User: The target is a bacterial MmcQ/YjbR family DNA-binding protein, and the binder is an 84-residue minibinder. How does the starting design sit?

Target: MKREEIYEYVKKQYGTVPEYLWRESPESAVLRHPNGKWYAVIMQVEKSRLGLEGDTKVDIIDVKCDPDMVGLLTQTYGFLPGYHMNKKYWITMLLDGTVSEAKILDFLDMSYDLIDGNV

Starting design: SRAEDEAFLDSLFGNLAAEVRSNPERFGFSSAAAAERATGISSGQSPSKQASKIFEYFEEDPKVIRLRKAFAKLERTIERRRRQ

A model of the two together, with the target as the first chain:
């Protein structure tokens, strides 16, 4: 799933507009809940920094996840420990087609719901 | 598709059963064999059945109760999207 498709989805579903907060990484985007908390971060990362084969970059999405599911998910291809986020509560999904669109949206929706329910 | 969703869930259920076998001490067992005897899981069972037996054995463990709820939430999320 491409990052632009994610931006279209969250705008329609949640009214989210991506925020670009990093001068050194201008394409990195934060998806912020109306309560001010982040529910996703989208980045482009070198595969070597993710422990993957190759010297090219890949788009990723970080989402908040139930901590009890993190260990089971990170054993699944396309799911990694949260990149530059608290790995207890966050996972990374590859946006290179390894993870289906349906699953990316499922975990994105669950992240939004976790953030929404955390007052 | 339904088949892809079921395979995804089965993969996660299988990872749970593998965790119990690979780290039996974390679950209070002396070995993988002890874990299998206590919970009743076997490699011949479906991943979902093995997970169900693990949940039943640990039904009063707060961590396992939370994990069962996390799976239930994931299942509902998958089902909701499939119906759209």
């Amino acid at each position: 799933m491409k990052r632009e498709e994610i931006y279209e989805y969250v705008k329609k579903q949640y009214g989210t507009v991506p925020e670009y907060l990093w001068r050194e990484s201008p394409e990195s985007a934060v998806l912020r809940h109306p309560n001010g908390k982040w529910y996703a971060v989208i980045m482009q990362v070198e595969k070597s920094r993710l422990g993957l084969e190759g010297d090219t970059k890949v788009d990723i999405i970080d989402v908040k996840c139930d901590p009890d599911m993190v260990g089971l998910l990170t054993q699944t291809y396309g799911f990694l420990p949260g990149y530059h986020m608290n790995k207890k509560y966050w996972i990374t999904m590859l946006l290179d087609g390894t993870v289906s669109e349906a699953k990316i949206l499922d975990f994105l929706d669950m992240s939004y719901d976790l953030i929404d329910g955390n007052v | 598709s339904r088949a892809e969703d079921e395979a995804f869930l089965d993969s996660l259920f299988g990872n749970l059963a593998a965790e119990v076998r690979s780290n039996p001490e974390r679950f209070g067992f002396s070995s993988a064999a002890a874990a299998e005897r206590a919970t009743g899981i076997s490699s011949g069972q479906s991943p979902s059945k093995q997970a169900s037996k693990i949940f039943e054995y640990f039904e009063e463990d707060p961590k396992v109760i939370r994990l069962r709820k996390a799976f239930a939430k994931l299942e509902r999320t998958i089902e909701r999207r499939r119906r759209q």

Expert: It uses helices 1 and 4. Binder Phe8, Leu12, Leu16, Phe71 and Leu74 cover a hydrophobic patch formed by target Met69, Leu72, Leu73, Phe79, Phe107 and Met110. Around it, salt bridges join binder Asp5 to target Lys103, binder Arg66 to target Asp68, and binder Arg81 to target Asp106 and Asp109. Every structure and binding outcome here is computed, not measured. Each round is compared with the incumbent, the best design so far.

User: What does Lys63 to Tyr do in the binder's helix 4?

Expert: Predicted binding is about the same, so the starting design remains the incumbent. Both side chains only graze target Asp68, which may be why trading a charge for a ring matters little.

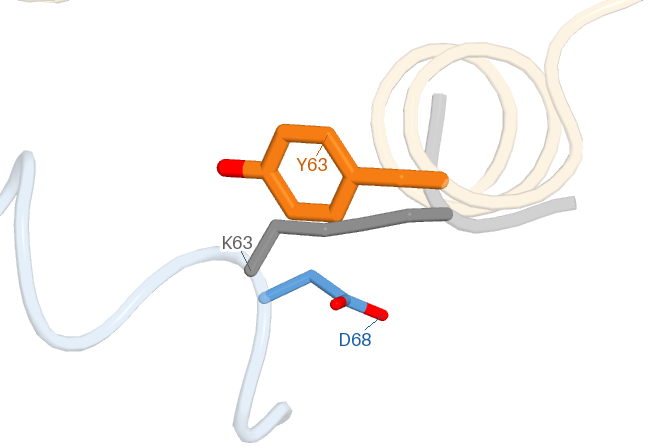
Lys63 to Tyr beside target Asp68, with the old side chain gray, the new one orange and the target blue. Only one of the repeated predictions is pictured each time, with dashes for its possible hydrogen bonds; the description keeps to bonds found in a majority of the models.

User: And Leu67 to Tyr with Thr77 to Tyr, both in helix 4?

Expert: The pair is a predicted loss and is dropped. Leu67 rests on target Asp68, whereas Tyr67 meets target Leu72 and hydrogen-bonds to target Gln75. Tyr77 keeps threonine's packing against target Asp106 and Met110 and bonds to their backbones. However, binder Asn15 loses its hold on target Leu72, so the larger rings may displace helix 1.

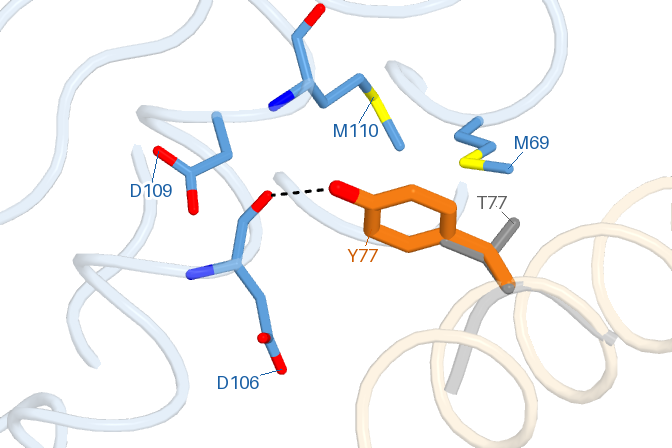
Thr77 to Tyr near target Asp106 and Met110, with the old binder overlaid on the new pose.

User: What about Phe71 to Tyr with Leu74 to Gly, in the same helix?

Expert: Predicted binding is far weaker, and no reliable pose emerges. In the incumbent, Phe71 covers target Met69 and Leu72, while Leu74 covers target Phe107 and Met110. A buried hydroxyl, a cavity or glycine's flexibility could each be responsible.

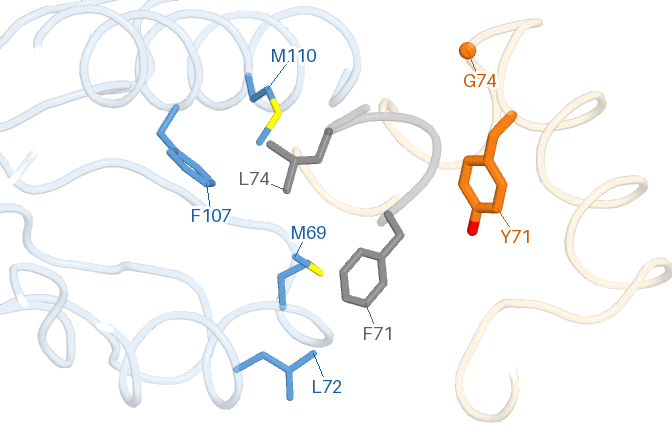
Phe71 to Tyr and Leu74 to Gly on the earlier pose, with target Met69, Leu72, Phe107 and Met110.

User: Leu16 to Tyr, in helix 1?

Expert: Computed binding hardly moves, and leucine stays. Either residue lies against target Leu72, suggesting that this spot has room for a ring but no particular use for one.

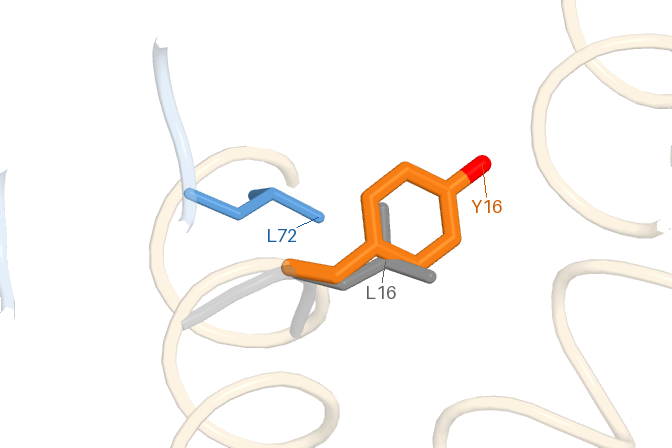
Leu16 to Tyr beside target Leu72.

User: How does Phe8 to Glu fare, also in helix 1?

Expert: It is computed to be very unfavorable, leaving the binder without a dependable placement. Phe8 nestles among target Phe79, Lys103 and Phe107. Glutamate could in principle pair with the lysine, but it removes the aromatic surface and probably puts a charge in greasy surroundings.

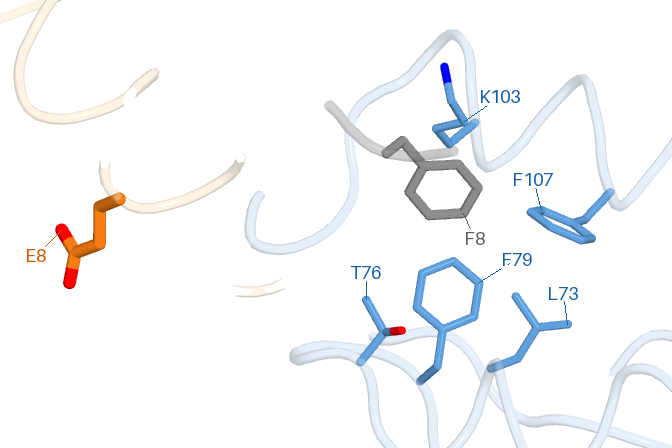
Phe8 to Glu on the earlier pose, among target Phe79, Lys103 and Phe107.

User: Leu74 to Met, in helix 4?

Expert: The modelled interaction is essentially unchanged, so the incumbent stands. Methionine preserves the contacts with target Phe107 and Met110 and also reaches target Met69, while neighboring contacts reshuffle. A flexible hydrophobic chain seems an adequate substitute.

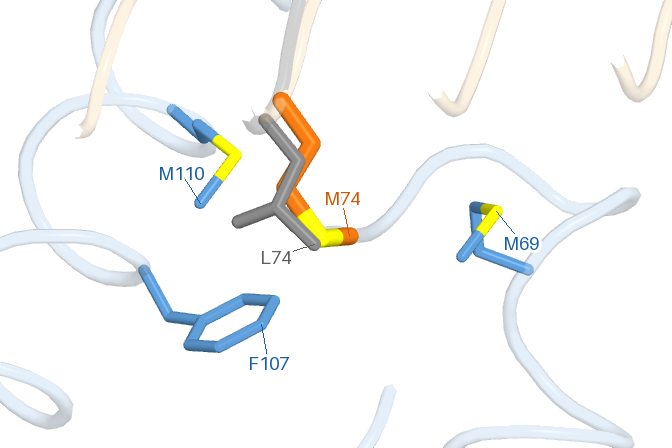
Leu74 to Met with target Met69, Phe107 and Met110.

User: What happens with Phe8 to Ser?

Expert: Computed binding goes down sharply, and the pose becomes uncertain. Serine is too short to replace the ring against target Phe79 and Phe107. Since it is uncharged, lost packing is a plausible explanation shared with glutamate.

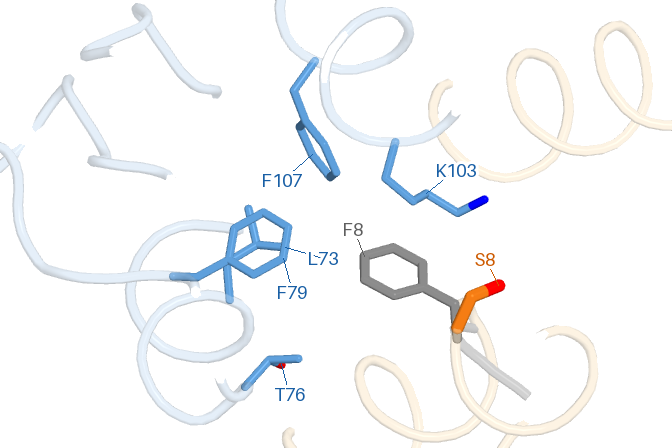
Phe8 to Ser on the earlier pose, facing target Phe79 and Phe107.

User: And Arg81 to Val, toward the end of helix 4?

Expert: The modelled interaction gets weaker. Arginine touches target Ala102 and Leu105, bonds to the latter's backbone, and pairs with target Asp106 and Asp109. Valine merely leans on target Leu105 and Asp109. New salt bridges from binder Arg80 and Arg82 apparently fail to replace those polar contacts.

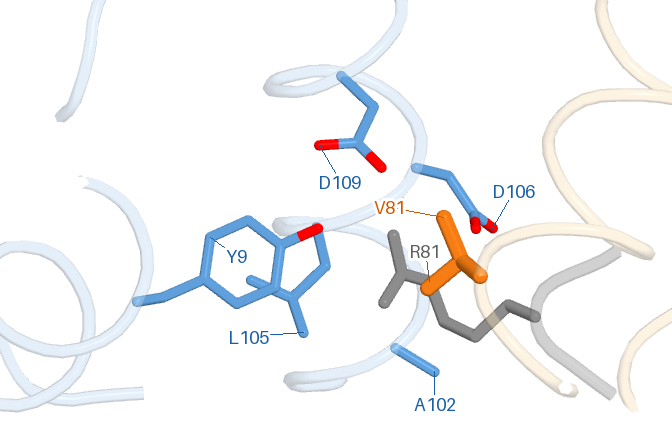
Arg81 to Val near target Leu105, Asp106 and Asp109.

User: Asp5 to Met with Phe8 to Tyr, in helix 1?

Expert: Together they give a large predicted loss, with no trustworthy pose. Methionine cannot make aspartate's salt bridge to target Lys103, and tyrosine brings a hydroxyl toward target Phe79 and Phe107. This round cannot tell whether tyrosine alone would be tolerated.

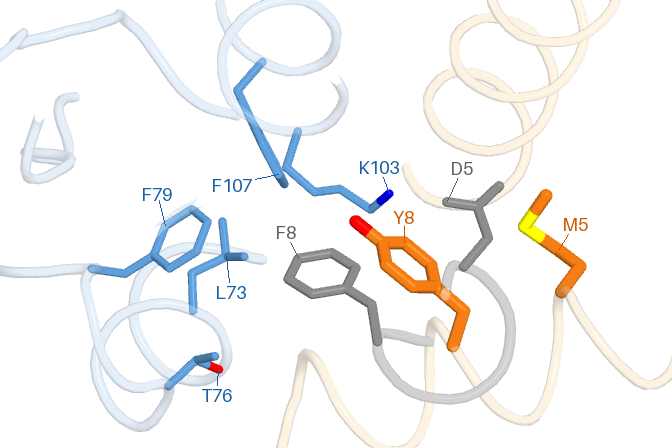
Asp5 to Met and Phe8 to Tyr on the earlier pose, with target Phe79, Lys103 and Phe107.

User: What about Phe8 to Ser with Ala70 to Leu?

Expert: Predicted binding is much weaker, and the binder's placement is unresolved. Ala70, in helix 4, sits against target Asp66 and Met69. Ser8 is already very costly alone, so all this shows about leucine is that it provides no rescue.

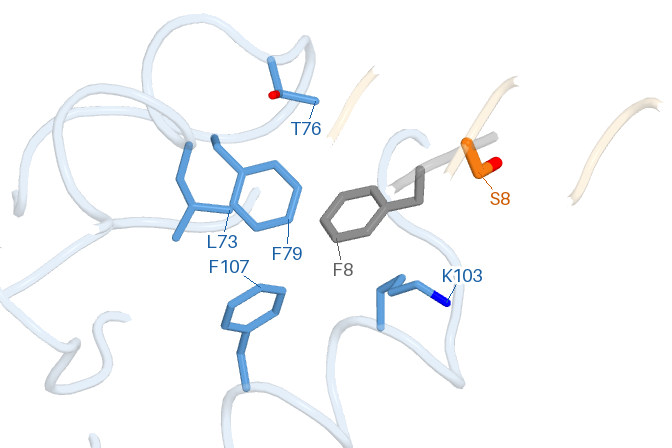
Phe8 to Ser on the earlier pose, near target Phe79, Lys103 and Phe107.

User: Arg81 to Asn?

Expert: Computed binding holds about level, and arginine stays. Asparagine replaces the salt bridges to target Asp106 and Asp109 with hydrogen bonds, while binder Lys73 and Arg80 pair with target Asp66 and Asp113, respectively. The contrast with valine suggests that well-placed hydrogen-bond donors can stand in for charge here.

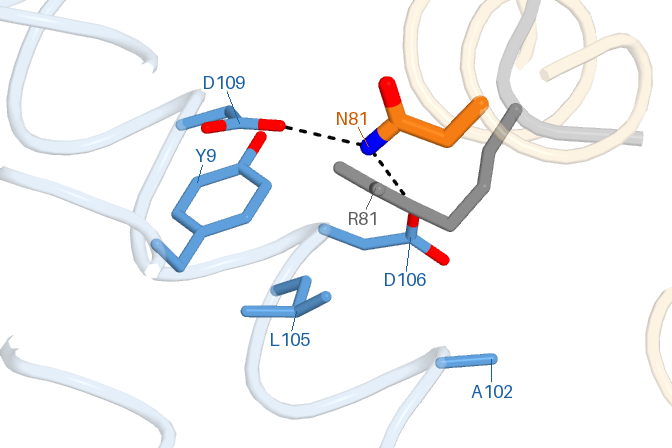
Arg81 to Asn beside target Asp106 and Asp109.

User: What does Ala17 to Pro do in helix 1?

Expert: It is a predicted gain and becomes the incumbent. Neither residue has a lasting contact with the target, but binder Asn15 gains a backbone hydrogen bond to target Gln75, and binder Glu19 settles against target Gly71. Some helix 4 contacts disappear, and binder Asp5 nears the like-charged target Asp106. Proline often bends helices, so it may reposition its neighbors.

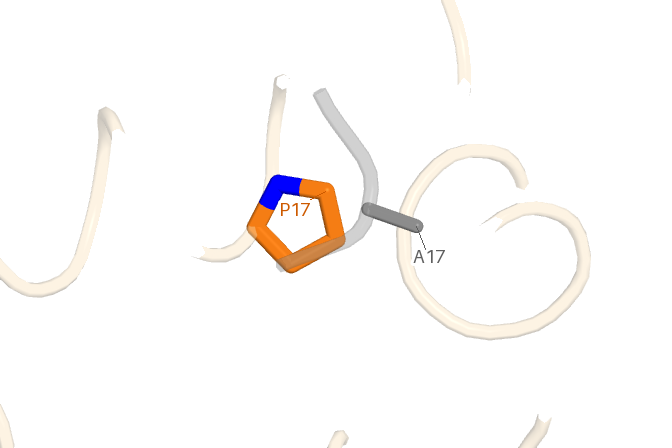
Ala17 to Pro, with no target residue close enough to draw.

User: On that background, Arg81 to Tyr?

Expert: Computed binding goes down steeply, with no convincing pose. The incumbent's arginine bonds to the backbone of target Ala102, lies along target Leu105 and Asp109, and pairs with target Asp106. A rigid, neutral ring probably fits this acidic site poorly.

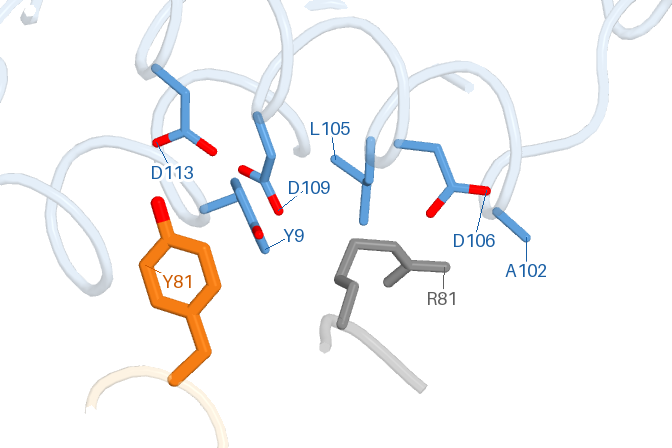
Arg81 to Tyr on the earlier pose, with target Ala102, Leu105, Asp106 and Asp109.

User: And its neighbor, Arg80 to Gln?

Expert: The modelled interaction gets far weaker. In this incumbent, Arg80 forms a salt bridge with target Asp113, whereas glutamine finds no stable partner. It likely lacks both the reach and the charge for that aspartate.

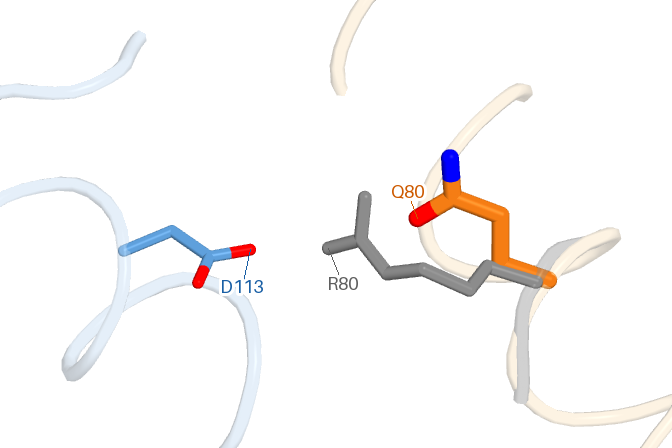
Arg80 to Gln beside target Asp113.

User: Asn15 to Arg in helix 1, with Glu60 to Ser in a loop?

Expert: The combination is computed to be strongly unfavorable. Arg15 still touches target Leu72 and Gln75 and adds a hydrogen bond to target Thr76, but the bonds to the first two vanish. Binder Leu16 and Glu19 also leave target Leu72. Position 60 has no consistent target contact either way, so suspicion falls on Arg15, although it is not tested alone.

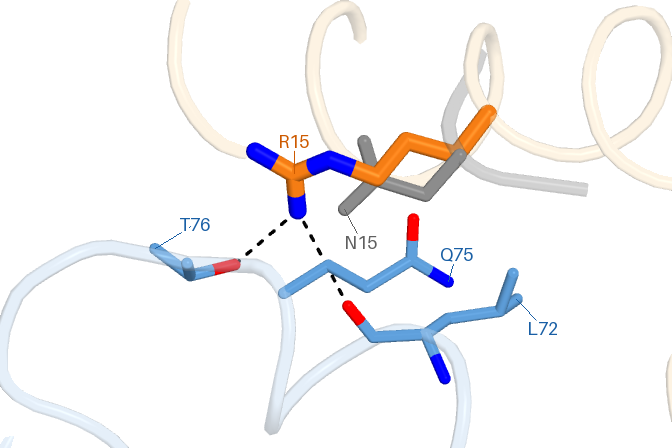
Asn15 to Arg with target Leu72, Gln75 and Thr76.

User: How does Arg81 to Ala fare?

Expert: It brings a large predicted loss, and the complex has no reliable arrangement. Alanine suits a helix, but it cannot pair with target Asp106 and offers little surface to target Leu105 and Asp109. As with valine, missing polar contacts are a likely cause.

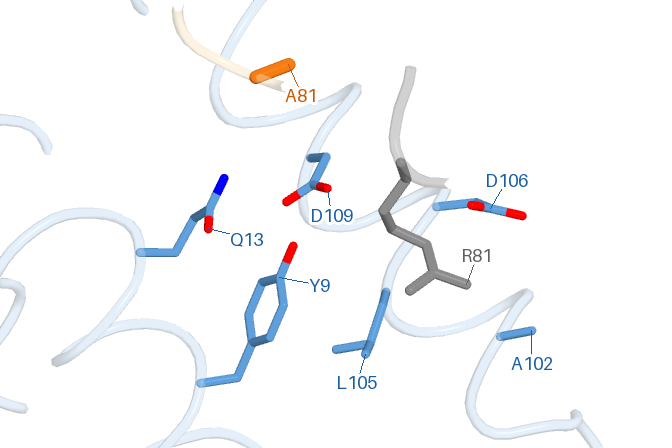
Arg81 to Ala on the earlier pose, near target Leu105, Asp106 and Asp109.

User: Lys63 to Tyr with Thr77 to Val, in helix 4?

Expert: Predicted binding is stronger, and both join Pro17 in the incumbent. Tyr63 rests on target Asp68, where lysine has no steady hold. Val77 swaps threonine's hydroxyl for a methyl, keeping target Asp109 and Met110 and adding target Asp106. Binder Glu19 also gains a hydrogen bond to target Gln75. Valine may suit the methionine's surface better, but Tyr63 alone is neutral only on an earlier background, so the credit stays shared.

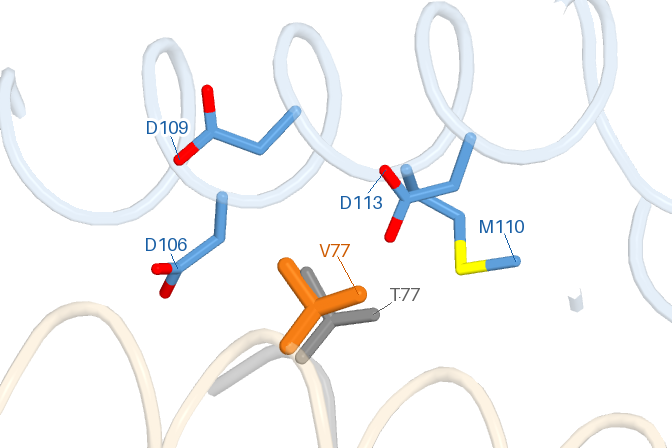
Thr77 to Val among target Asp106, Asp109 and Met110.

User: What about Leu67 to Trp with Arg81 to Trp?

Expert: Computed binding goes down heavily, and no pose is dependable. Leu67 fits against target Asp68, Met69 and Leu72, where tryptophan may be too bulky. Trp81 gives up the charge that pairs with target Asp106. Either mutation could account for the result.

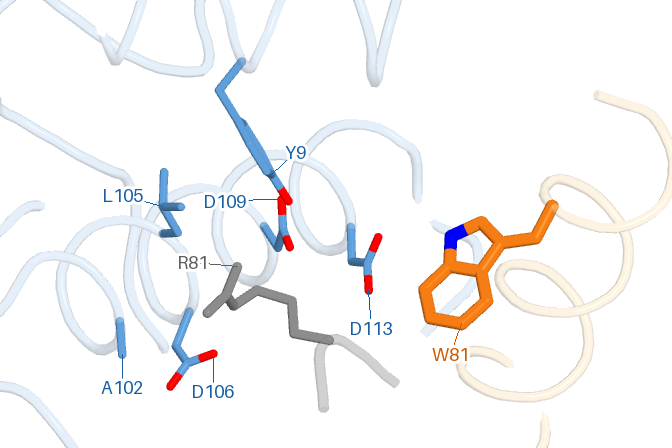
Arg81 to Trp on the earlier pose, beside target Leu105, Asp106 and Asp109.

User: And Ala34 to Glu, in helix 2?

Expert: The modelled interaction gets stronger, and the mutation is kept. Neither residue makes a persistent contact with the target, so the contacts do not explain this gain.

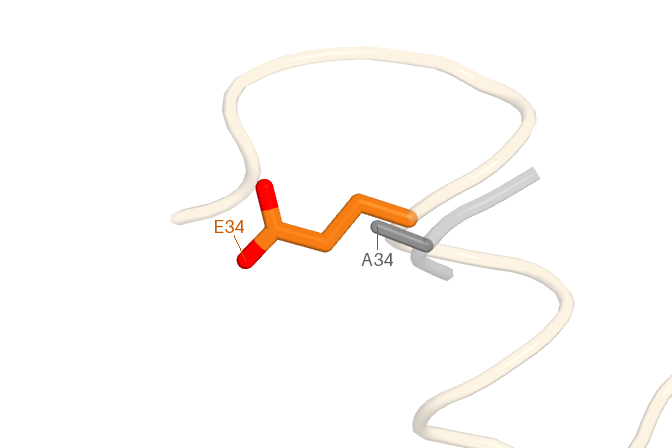
Ala34 to Glu, with no target residue near enough to show.

User: Which design is best overall?

Expert: The one carrying Ala17 to Pro, Ala34 to Glu, Lys63 to Tyr and Thr77 to Val. Its predicted binding is far stronger than the starting design's, and its interface is modelled with confidence.

Final design: SRAEDEAFLDSLFGNLPAEVRSNPERFGFSSAAEAERATGISSGQSPSKQASKIFEYFEEDPYVIRLRKAFAKLERVIERRRRQ

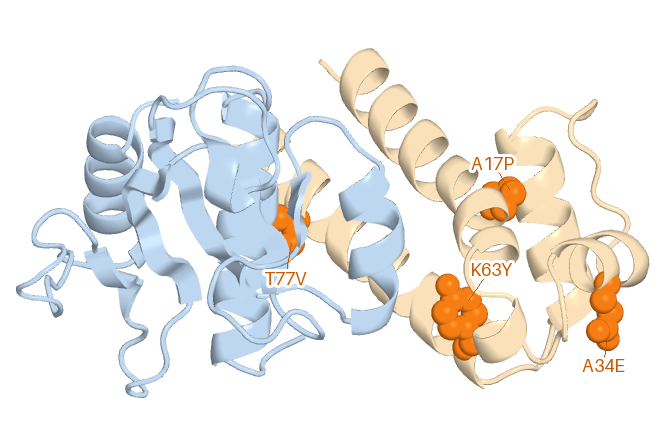
The final complex, with the target pale blue, the binder pale orange and the mutated side chains as orange spheres.

User: What does this target want from a binder?

Expert: The predictions favor a hydrophobic center with a polar rim. Binder Phe8, against target Phe79 and Phe107, is the clearest anchor. Binder Leu12, Leu16, Leu67 and Phe71 surround target Leu72, while position 74 accepts leucine or methionine and position 16 tolerates tyrosine.

At the rim, they favor complementing the target's aspartates: binder Arg80 for target Asp113, and binder Arg81 for target Asp106, with asparagine an alternative at 81 on the starting background. Binder Arg66 and Lys73 also form salt bridges, though neither is tested. Binder Asn15 and Glu19 supply hydrogen bonds around target Gln75, and compact Val77 is favored together with Tyr63. Pro17 and Glu34 show that positions outside the contact surface deserve attention too.

The predictions disfavor small polar or acidic residues at binder position 8, glutamine at 80, and alanine, valine or tyrosine at 81. Paired mutations also cast doubt on large rings at 67 and 77, glycine at 74 and arginine at 15.